Designing an antibody against an unannotated Actinomycetes protein

The surface this antibody covers is a helix and its neighbouring loops, including a proline-rich stretch, on an unannotated protein from Actinomycetes. The binder is an Fv, a pair of heavy-chain and light-chain variable domains, each numbered sequentially as shown. Every structure and outcome here comes from computation, and nothing has been measured.

Target sequence: MRDAYFAETEMVSAERAVGRISADLIAPYPPGVAVVAPGEVLTQLIVQGLATTKAAGVRIAYATDPTLASYRVVKS

Starting design: VH: QVQLVQSGSEVKKPGASVTVSCKASGYNFLEYASHWVRQAPGQGLEWIGWIQIYLNFANYGQKFEDRVSMTRETSISTAYMELRSLRSDDTAVYYCLTQKYSGDRLSEYWGQGTLVTVSS VL: DIQMTQSPSTLSASVGDRVTITCRASQTIDSYLAWYQQKPGKAPNILIYKASTLQNGVPARFSGGGSGTEFTLTISGLQPDDFATYYCQQYKGSRSTFGQGTKVEIK

A model of the two together, with the target as the first chain:
Amino acid sequence: MRDAYFAETEMVSAERAVGRISADLIAPYPPGVAVVAPGEVLTQLIVQGLATTKAAGVRIAYATDPTLASYRVVKS
Amino acid sequence: QVQLVQSGSEVKKPGASVTVSCKASGYNFLEYASHWVRQAPGQGLEWIGWIQIYLNFANYGQKFEDRVSMTRETSISTAYMELRSLRSDDTAVYYCLTQKYSGDRLSEYWGQGTLVTVSS
Amino acid sequence: DIQMTQSPSTLSASVGDRVTITCRASQTIDSYLAWYQQKPGKAPNILIYKASTLQNGVPARFSGGGSGTEFTLTISGLQPDDFATYYCQQYKGSRSTFGQGTKVEIK
């Protein structure tokens, strides 16, 4: 059950999310297939791709903040 | 300098397939999404679909969903659109374009267009 | 797909006129609306996105308005370079659609 128990998380801006570990599953909908799983590192290309996707009017599913102004990440 | 250079014109028969390529230069291909739009002679614009280059997912217009595929080859910065089961009303100029949002700012660039003619 | 109804189909105007083009969506698209200009033989050029945000390099005489289902493109003080065809485009969600276009012609 290790991936189900992140001891602490915090919300950070998109700029500060780069290099952090996502605590959220994040998926464009459709298709609803995750592009980020909990425990994955949020790279610059992932954060940029999600920003373009959201700005292009596509819905974001499963994220704590579906606007992606902020990301839920594991505390260091 | 940003450039999108599309493959040359094509003449096809009904029932065939066509693939149009769109080679990008002058920007980071992985940071952008590619869209495809067509325009039949004397007609308006028609959105075909898009592909998010790095995240590698695509959405297609309802009219095209069963006949179109959008892919890319990142090593050569090239996006592709394949349209299958061609019919005469698929005759059009096919445009690629690329988009990125940096904060609130949109960057958008268009290719020169590719004429596809479908005739018996 | 969301249908976009653009009006008028053709608009005759003179240099200096104020012209307005309307675009209506078959369901709410919030503010996910863009306006394009196209001249014969050329690729379209984006003018406005997010209903009212002017693209860099586009003259200030172009403005966009509306939200939800009804949108307008206004050209205040029409110039010779503005005689072209204009398209609205909705991009809410996963599937975009264009309006059928408005040709702005010299009177």
């Amino acid at each position: 059950m290790r991936d189900a128990y992140f001891a602490e998380t915090e919300m950070v801006s998109a700029e500060r999310a780069v290099g952090r570990i996502s605590a959220d599953l994040i998926a464009p909908y459709p298709p609803g297939v995750a592009v980020v799983a909990p425990g994955e590192v949020l790279t610059q290309l992932i954060v940029q791709g999600l920003a373009t996707t959201k700005a292009a009017g596509v819905r974001i599913a499963y994220a704590t903040d579906p606007t992606l102004a902020s990301y839920r990440v594991v505390k260091s | 300098q940003v450039q999108l250079v599309q493959s040359g014109s094509e003449v096809k028969k009904p029932g065939a397939s066509v693939t149009v390529s769109c080679k990008a230069s002058g920007y980071n291909f992985l940071e952008y999404a590619s869209h495809w739009v067509r325009q039949a002679p004397g007609q308006g614009l028609e959105w075909i679909g898009w592909i998010q280059i790095y995240l590698n997912f695509a959405n297609y217009g309802q009219k095209f969903e069963d006949r179109v595929s959008m892919t890319r080859e990142t090593s050569i910065s090239t996006a592709y659109m394949e349209l299958r089961s061609l019919r005469s009303d698929d005759t059009a100029v096919y445009y690629c374009l690329t988009q990125k949002y940096s904060g609130d700012r949109l960057s958008e660039y268009w290719g020169q267009g590719t004429l596809v003619t479908v005739s018996s | 797909d969301i249908q976009m109804t653009q009006s008028p189909s053709t608009l005759s105007a003179s240099v200096g006129d104020r012209v307005t083009i309307t675009c209506r969506a078959s369901q709410t698209i919030d503010s996910y609306l863009a306006w394009y200009q196209q001249k014969p033989g050329k690729a379209p050029n984006i003018l406005i996105y997010k209903a009212s945000t002017l693209q860099n390099g586009v003259p200030a005489r172009f403005s966009g308005g509306g939200s939800g289902t009804e949108f307008t493109l206004t050209i205040s003080g029409l110039q010779p370079d503005d005689f072209a065809t204009y398209y609205c485009q909705q991009y809410k969600g996963s599937r975009s659609t264009f309006g059928q276009g408005t040709k702005v012609e010299i009177k």

At the start, heavy-chain L30, E31 and Y54 cover the early helix at target L45, I46 and Q48. Heavy-chain W50, Q52, L55 and F57 span target G49 to V58 and reach P28 and V35, while heavy-chain K100 and Y101 lie along target Q48, T52, A55 and A56. The light chain meets target A56, G57 and P30. This is the first working design, and only a variant that ranks better replaces it.

1. What happens with heavy-chain A33G + K100R + D104G? Prediction: the variant ranks far worse. In the working design, heavy-chain A33 grazes target T52, K100 rests against target Q48, and D104 has no lasting partner. The variant cannot be placed reliably on the target, so its contacts are unknown and no single edit can be blamed.

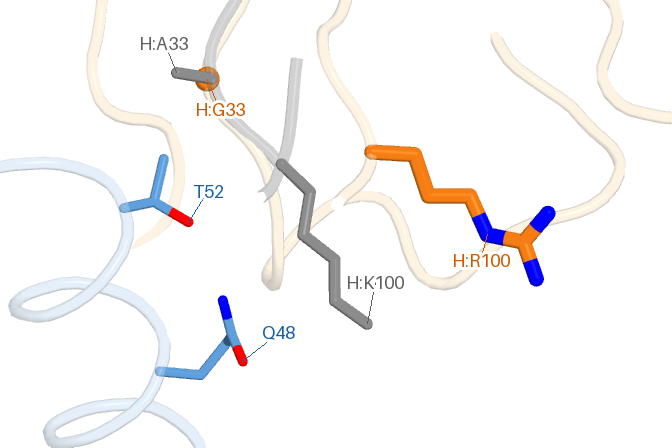
Heavy-chain K100R and A33G are laid onto the earlier pose near target Q48 and T52, with old side chains gray, new ones orange and target residues blue. In every panel, a dashed line is a polar contact in that particular model; the text goes by what most predictions agree on, which may be fewer bonds.

2. How does heavy-chain Y54P + F57V with light-chain K92S fare? Prediction: it is expected to reduce affinity greatly. Heavy-chain Y54 covers target L45 and I46, heavy-chain F57 meets target P28 and T53, and light-chain K92 skims target G57. No dependable binding arrangement emerges afterwards. Losing both aromatic rings plausibly removes nonpolar contact, and proline may also distort the loop.

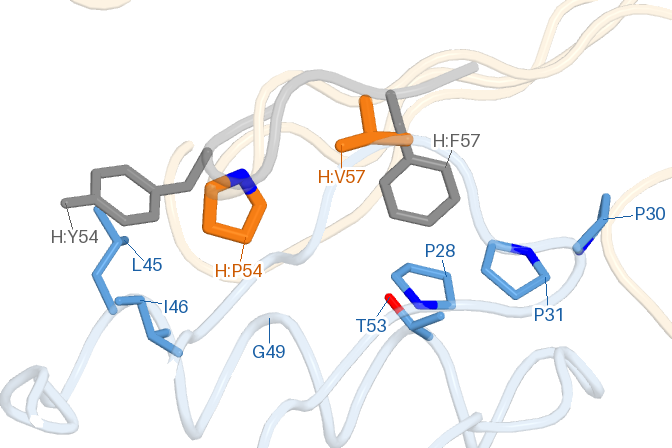
Heavy-chain Y54P and F57V appear with target P28, L45, I46 and T53.

3. What about heavy-chain E31Y + L55G with light-chain G93E? Prediction: the ranking is far worse. Beforehand, heavy-chain E31 touches target Q48, heavy-chain L55 sits among target V35, G49 and L50, and light-chain G93 hydrogen-bonds to target G57, backbone to backbone. The new geometry is uncertain. Glycine could leave the hydrophobic patch uncovered, or either larger residue could crowd its site.

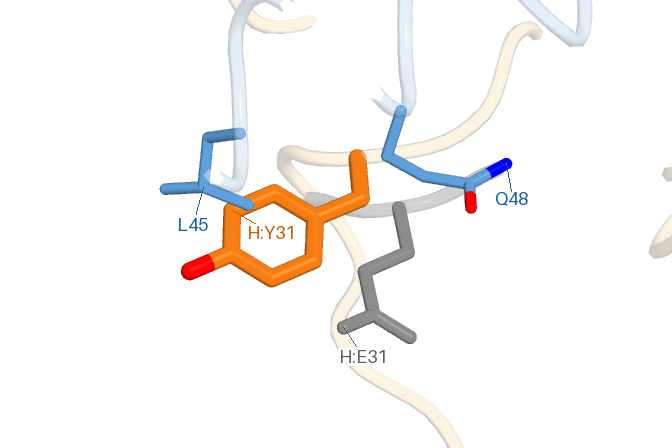
Heavy-chain E31Y is laid onto the earlier pose beside target L45 and Q48.

4. Where does heavy-chain L30P + F57W + Y101R land? Prediction: it ranks far worse than the working design. Heavy-chain L30 normally meets target L45, and heavy-chain F57 meets target P28 and T53. Heavy-chain Y101 hydrogen-bonds through its backbone to target Q48 and T52 and lies over T52, A55 and A56. With no trustworthy model of the variant complex, a strained loop, an oversized ring and a misplaced charge all remain possible causes.

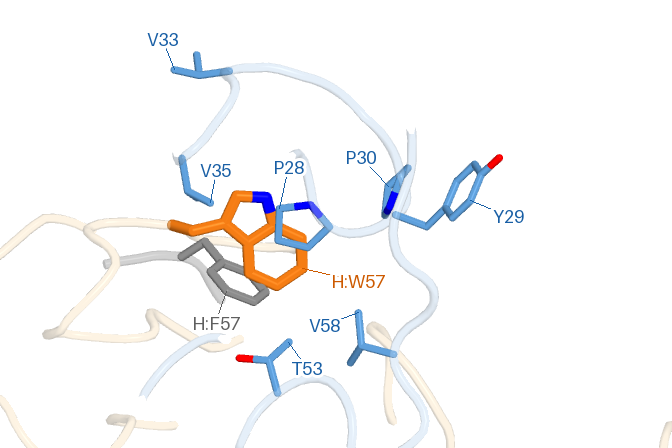
Heavy-chain F57W is shown with target P28, P30, V35 and T53.

5. What does light-chain Y91E do alone? Prediction: a large loss of affinity is expected. The tyrosine leans against target A56 at the end of the helix, whereas the glutamate variant finds no settled position. A likely reason is that alanine's methyl group offers nothing to compensate a carboxylate for leaving water.

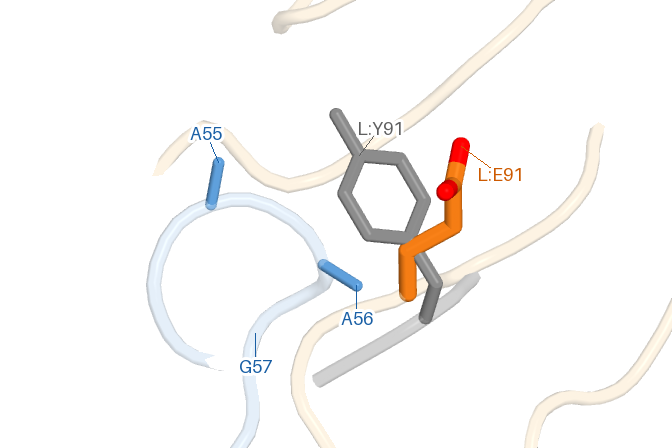
Light-chain Y91E is laid onto the earlier pose near target A55, A56 and G57.

6. What follows from heavy-chain K100R + S102G + D104G? Prediction: the variant ranks better and becomes the working design. Heavy-chain R100 keeps lysine's contact with target Q48 and adds a hydrogen bond, a natural pairing of guanidinium and amide. Heavy-chain G102 brushes target Q48 where serine had no stable contact, and position 104 still has none. Elsewhere, heavy-chain F57 gains target P31, while heavy-chain Y101 loses its packing against target T52 but keeps the hydrogen bond. The new bond or a more flexible loop may help, but the edits share the credit.

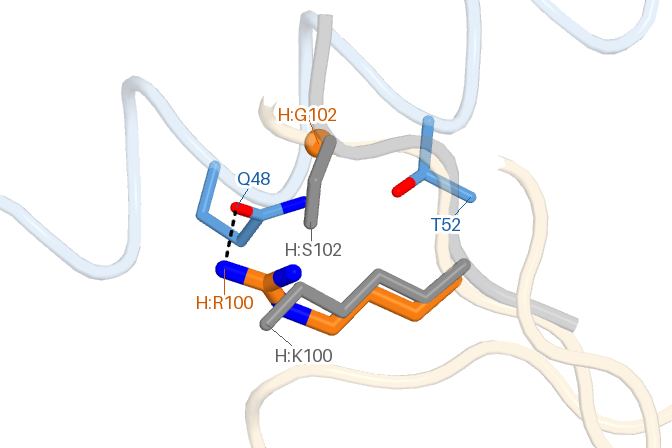
Heavy-chain K100R and S102G are drawn with target Q48 and T52.

7. How does the design respond to heavy-chain R100Q? Prediction: it ranks far worse. Arginine both lies against target Q48 and hydrogen-bonds to it, and with glutamine the complex is too uncertain to read. Glutamine can also form hydrogen bonds, which suggests that reach or positive charge matters here.

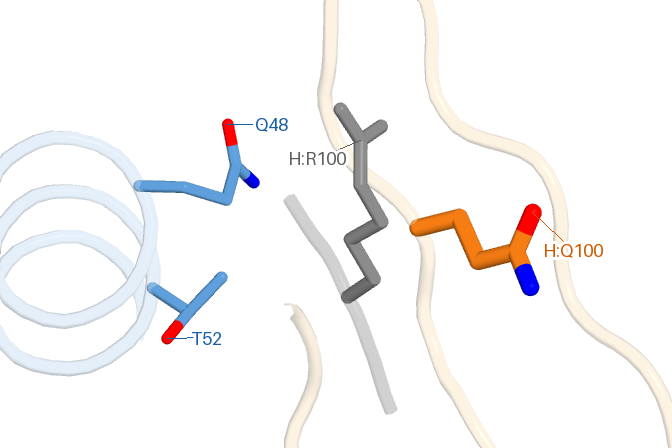
Heavy-chain R100Q appears beside target Q48 and T52.

8. What comes of heavy-chain R100N + Y101I with light-chain Y32L? Prediction: these edits are expected to reduce affinity sharply. Heavy-chain N100 retains a hydrogen bond to target Q48 but loses the packing. Heavy-chain I101 still meets target A55, without the backbone bonds to target Q48 and T52. Light-chain L32 only skims target G57, which tyrosine covered. A new bond from heavy-chain Q52 to target T52 apparently cannot offset the combined losses.

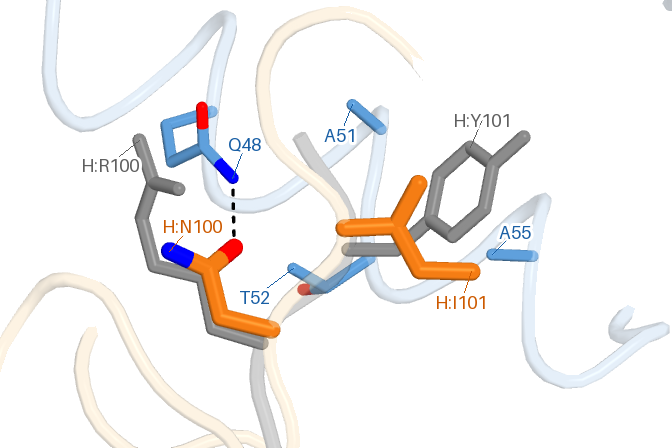
Heavy-chain Y101I and R100N are shown with target Q48, A51, T52 and A55.

9. What is the effect of heavy-chain A33G alone? Prediction: the variant ranks far worse. Alanine makes only glancing contact with target T52, yet without its methyl group the antibody cannot be positioned reliably. The contacts do not explain so large a change, though glycine may loosen the loop's support. This edit could also account for the first variant's result.

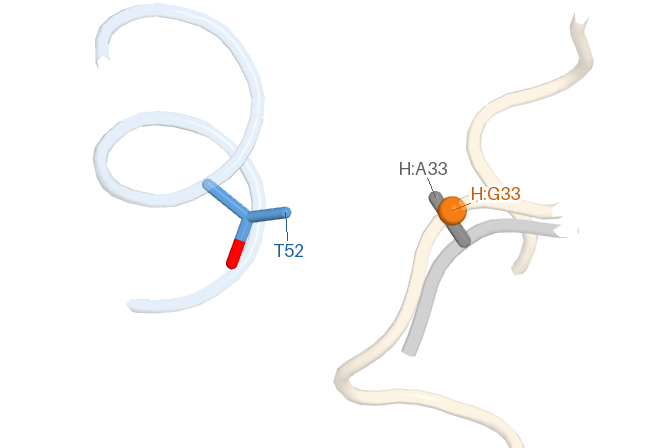
Heavy-chain A33G is drawn next to target T52.

10. And heavy-chain Q99L? Prediction: affinity is expected to fall steeply. The glutamine just reaches target T52, and the leucine variant yields no credible placement. Direct contact again explains little. The amide may help organise the antibody's own loops in a way that leucine cannot.

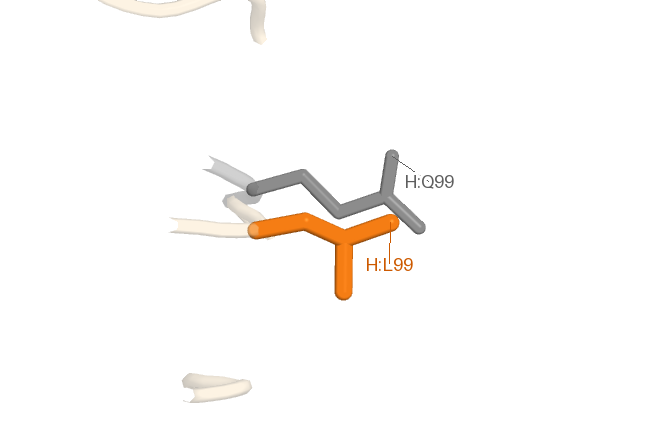
Heavy-chain Q99L is laid onto the earlier pose, with no target residue close enough to draw.

11. How does heavy-chain E31H with light-chain Y32V + G93F compare? Prediction: it ranks far worse. Heavy-chain E31 adjoins target Q48, while light-chain Y32 and G93 hold target G57 through packing and a backbone hydrogen bond. The variant's contacts are unresolved. Both variants that replace light-chain G93 fare badly, consistent with little room there, but both also change heavy-chain E31 and another position.

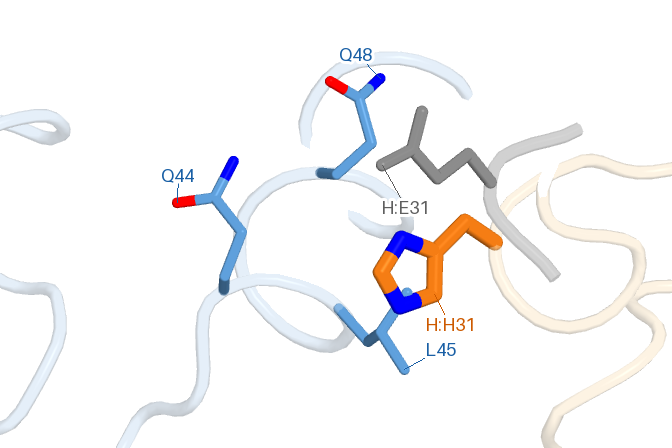
Heavy-chain E31H is laid onto the earlier pose near target Q44, L45 and Q48.

12. What does heavy-chain Y54L bring? Prediction: it is expected to reduce affinity greatly. Tyrosine contacts target L45 in the working design, and leucine reaches both L45 and I46. However, heavy-chain Q52 loses its packing against target G49, and heavy-chain N59 loses a hydrogen bond to the backbone of target P30. A locally reasonable hydrophobic swap seems to disturb the rest of the loop.

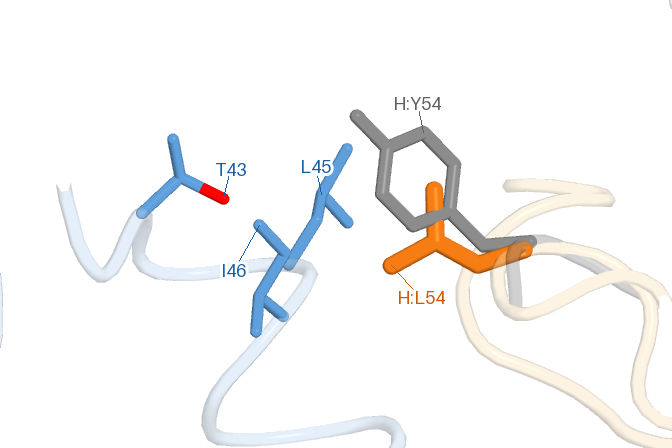
Heavy-chain Y54L appears with target T43, L45 and I46.

13. Where does heavy-chain R100N stand by itself? Prediction: far worse than the working design. Asparagine hydrogen-bonds to target Q48 but no longer lies against it. Heavy-chain Y101 regains packing with target T52 yet loses its backbone bond to target Q48. Also gone are the bond from heavy-chain Q52 to the target G49 backbone and the contact of heavy-chain F57 with target P31. A hydrogen bond alone appears insufficient at this position.

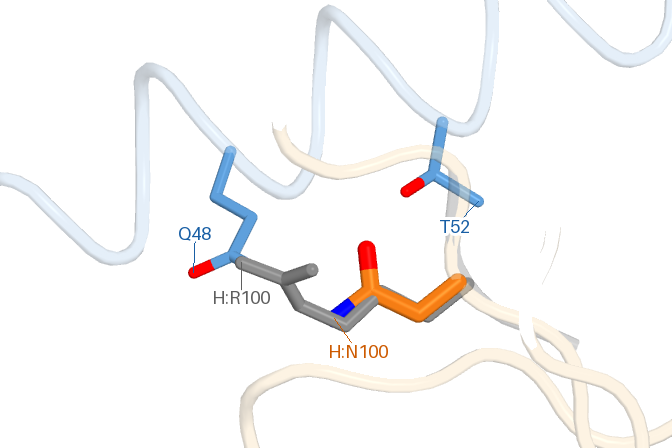
Heavy-chain R100N is shown beside target Q48 and T52.

14. What happens with heavy-chain Y101V and light-chain Y32M + Y91I? Prediction: the combination ranks far worse. These tyrosines meet target A55, G57 and A56 respectively, and heavy-chain Y101 also makes backbone bonds to target Q48 and T52. No clear arrangement is found for the variant. Broad rings may cover these small target residues better than aliphatic side chains do, although the edits cannot be separated.

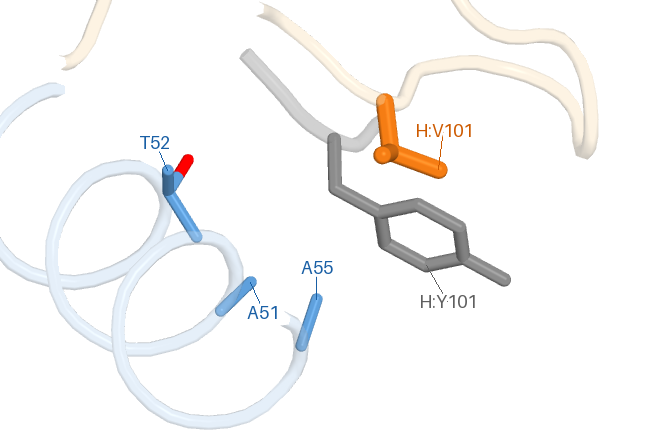
Heavy-chain Y101V is drawn with target A51, T52 and A55.

15. How does heavy-chain L55F fare? Prediction: it is expected to enhance affinity, and it joins the working design. Phenylalanine keeps leucine's contacts with target V35, G49 and L50 and extends to I46, probably filling this hydrophobic patch more fully. Hydrogen bonds appear from heavy-chain Q52 to target T53 and from light-chain Y32 to target K54. In exchange, heavy-chain Q52 and F57 lose packing with target G49 and T53 respectively, and heavy-chain N59 loses its bond to target P30.

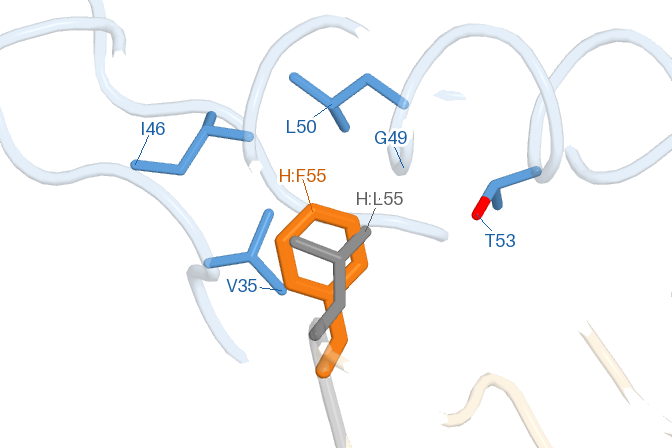
Heavy-chain L55F appears with target V35, I46, G49, L50 and T53.

The best design overall carries heavy-chain L55F + K100R + S102G + D104G, with the light chain unchanged. It ranks better than the start, and its interface is predicted with confidence.

Final design: VH: QVQLVQSGSEVKKPGASVTVSCKASGYNFLEYASHWVRQAPGQGLEWIGWIQIYFNFANYGQKFEDRVSMTRETSISTAYMELRSLRSDDTAVYYCLTQRYGGGRLSEYWGQGTLVTVSS VL: DIQMTQSPSTLSASVGDRVTITCRASQTIDSYLAWYQQKPGKAPNILIYKASTLQNGVPARFSGGGSGTEFTLTISGLQPDDFATYYCQQYKGSRSTFGQGTKVEIK

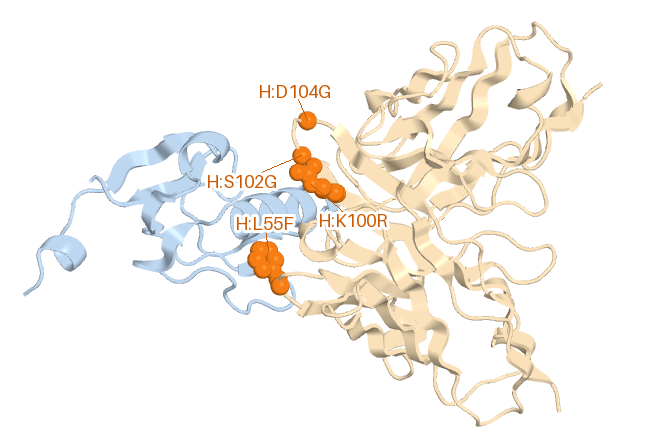
The whole final complex shows the target in pale blue, the binder in pale orange and the side chains that differ from the start as orange spheres.

What, then, does this target want from a binder? The predictions favor a large hydrophobic side chain at heavy-chain 55, with phenylalanine preferred to leucine against target V35, I46, G49 and L50. Facing target Q48, they favor a long, positively charged residue at heavy-chain 100, with the best result from arginine accompanied by glycines at 102 and 104. They also favor tyrosine at heavy-chain 54 over target L45, and at light-chain 91 over target A56.

Heavy-chain F57 and Y101 and light-chain Y32 and G93 supply further aromatic cover and backbone hydrogen bonds, though the case for keeping them rests on combined edits. Heavy-chain W50 covers target T53, A56 and V58 and is never varied. The predictions argue against shorter neutral amides at heavy-chain 100, leucine at heavy-chain 54 and glutamate at light-chain 91. They also favor keeping heavy-chain A33 and Q99, however little of the target those residues touch.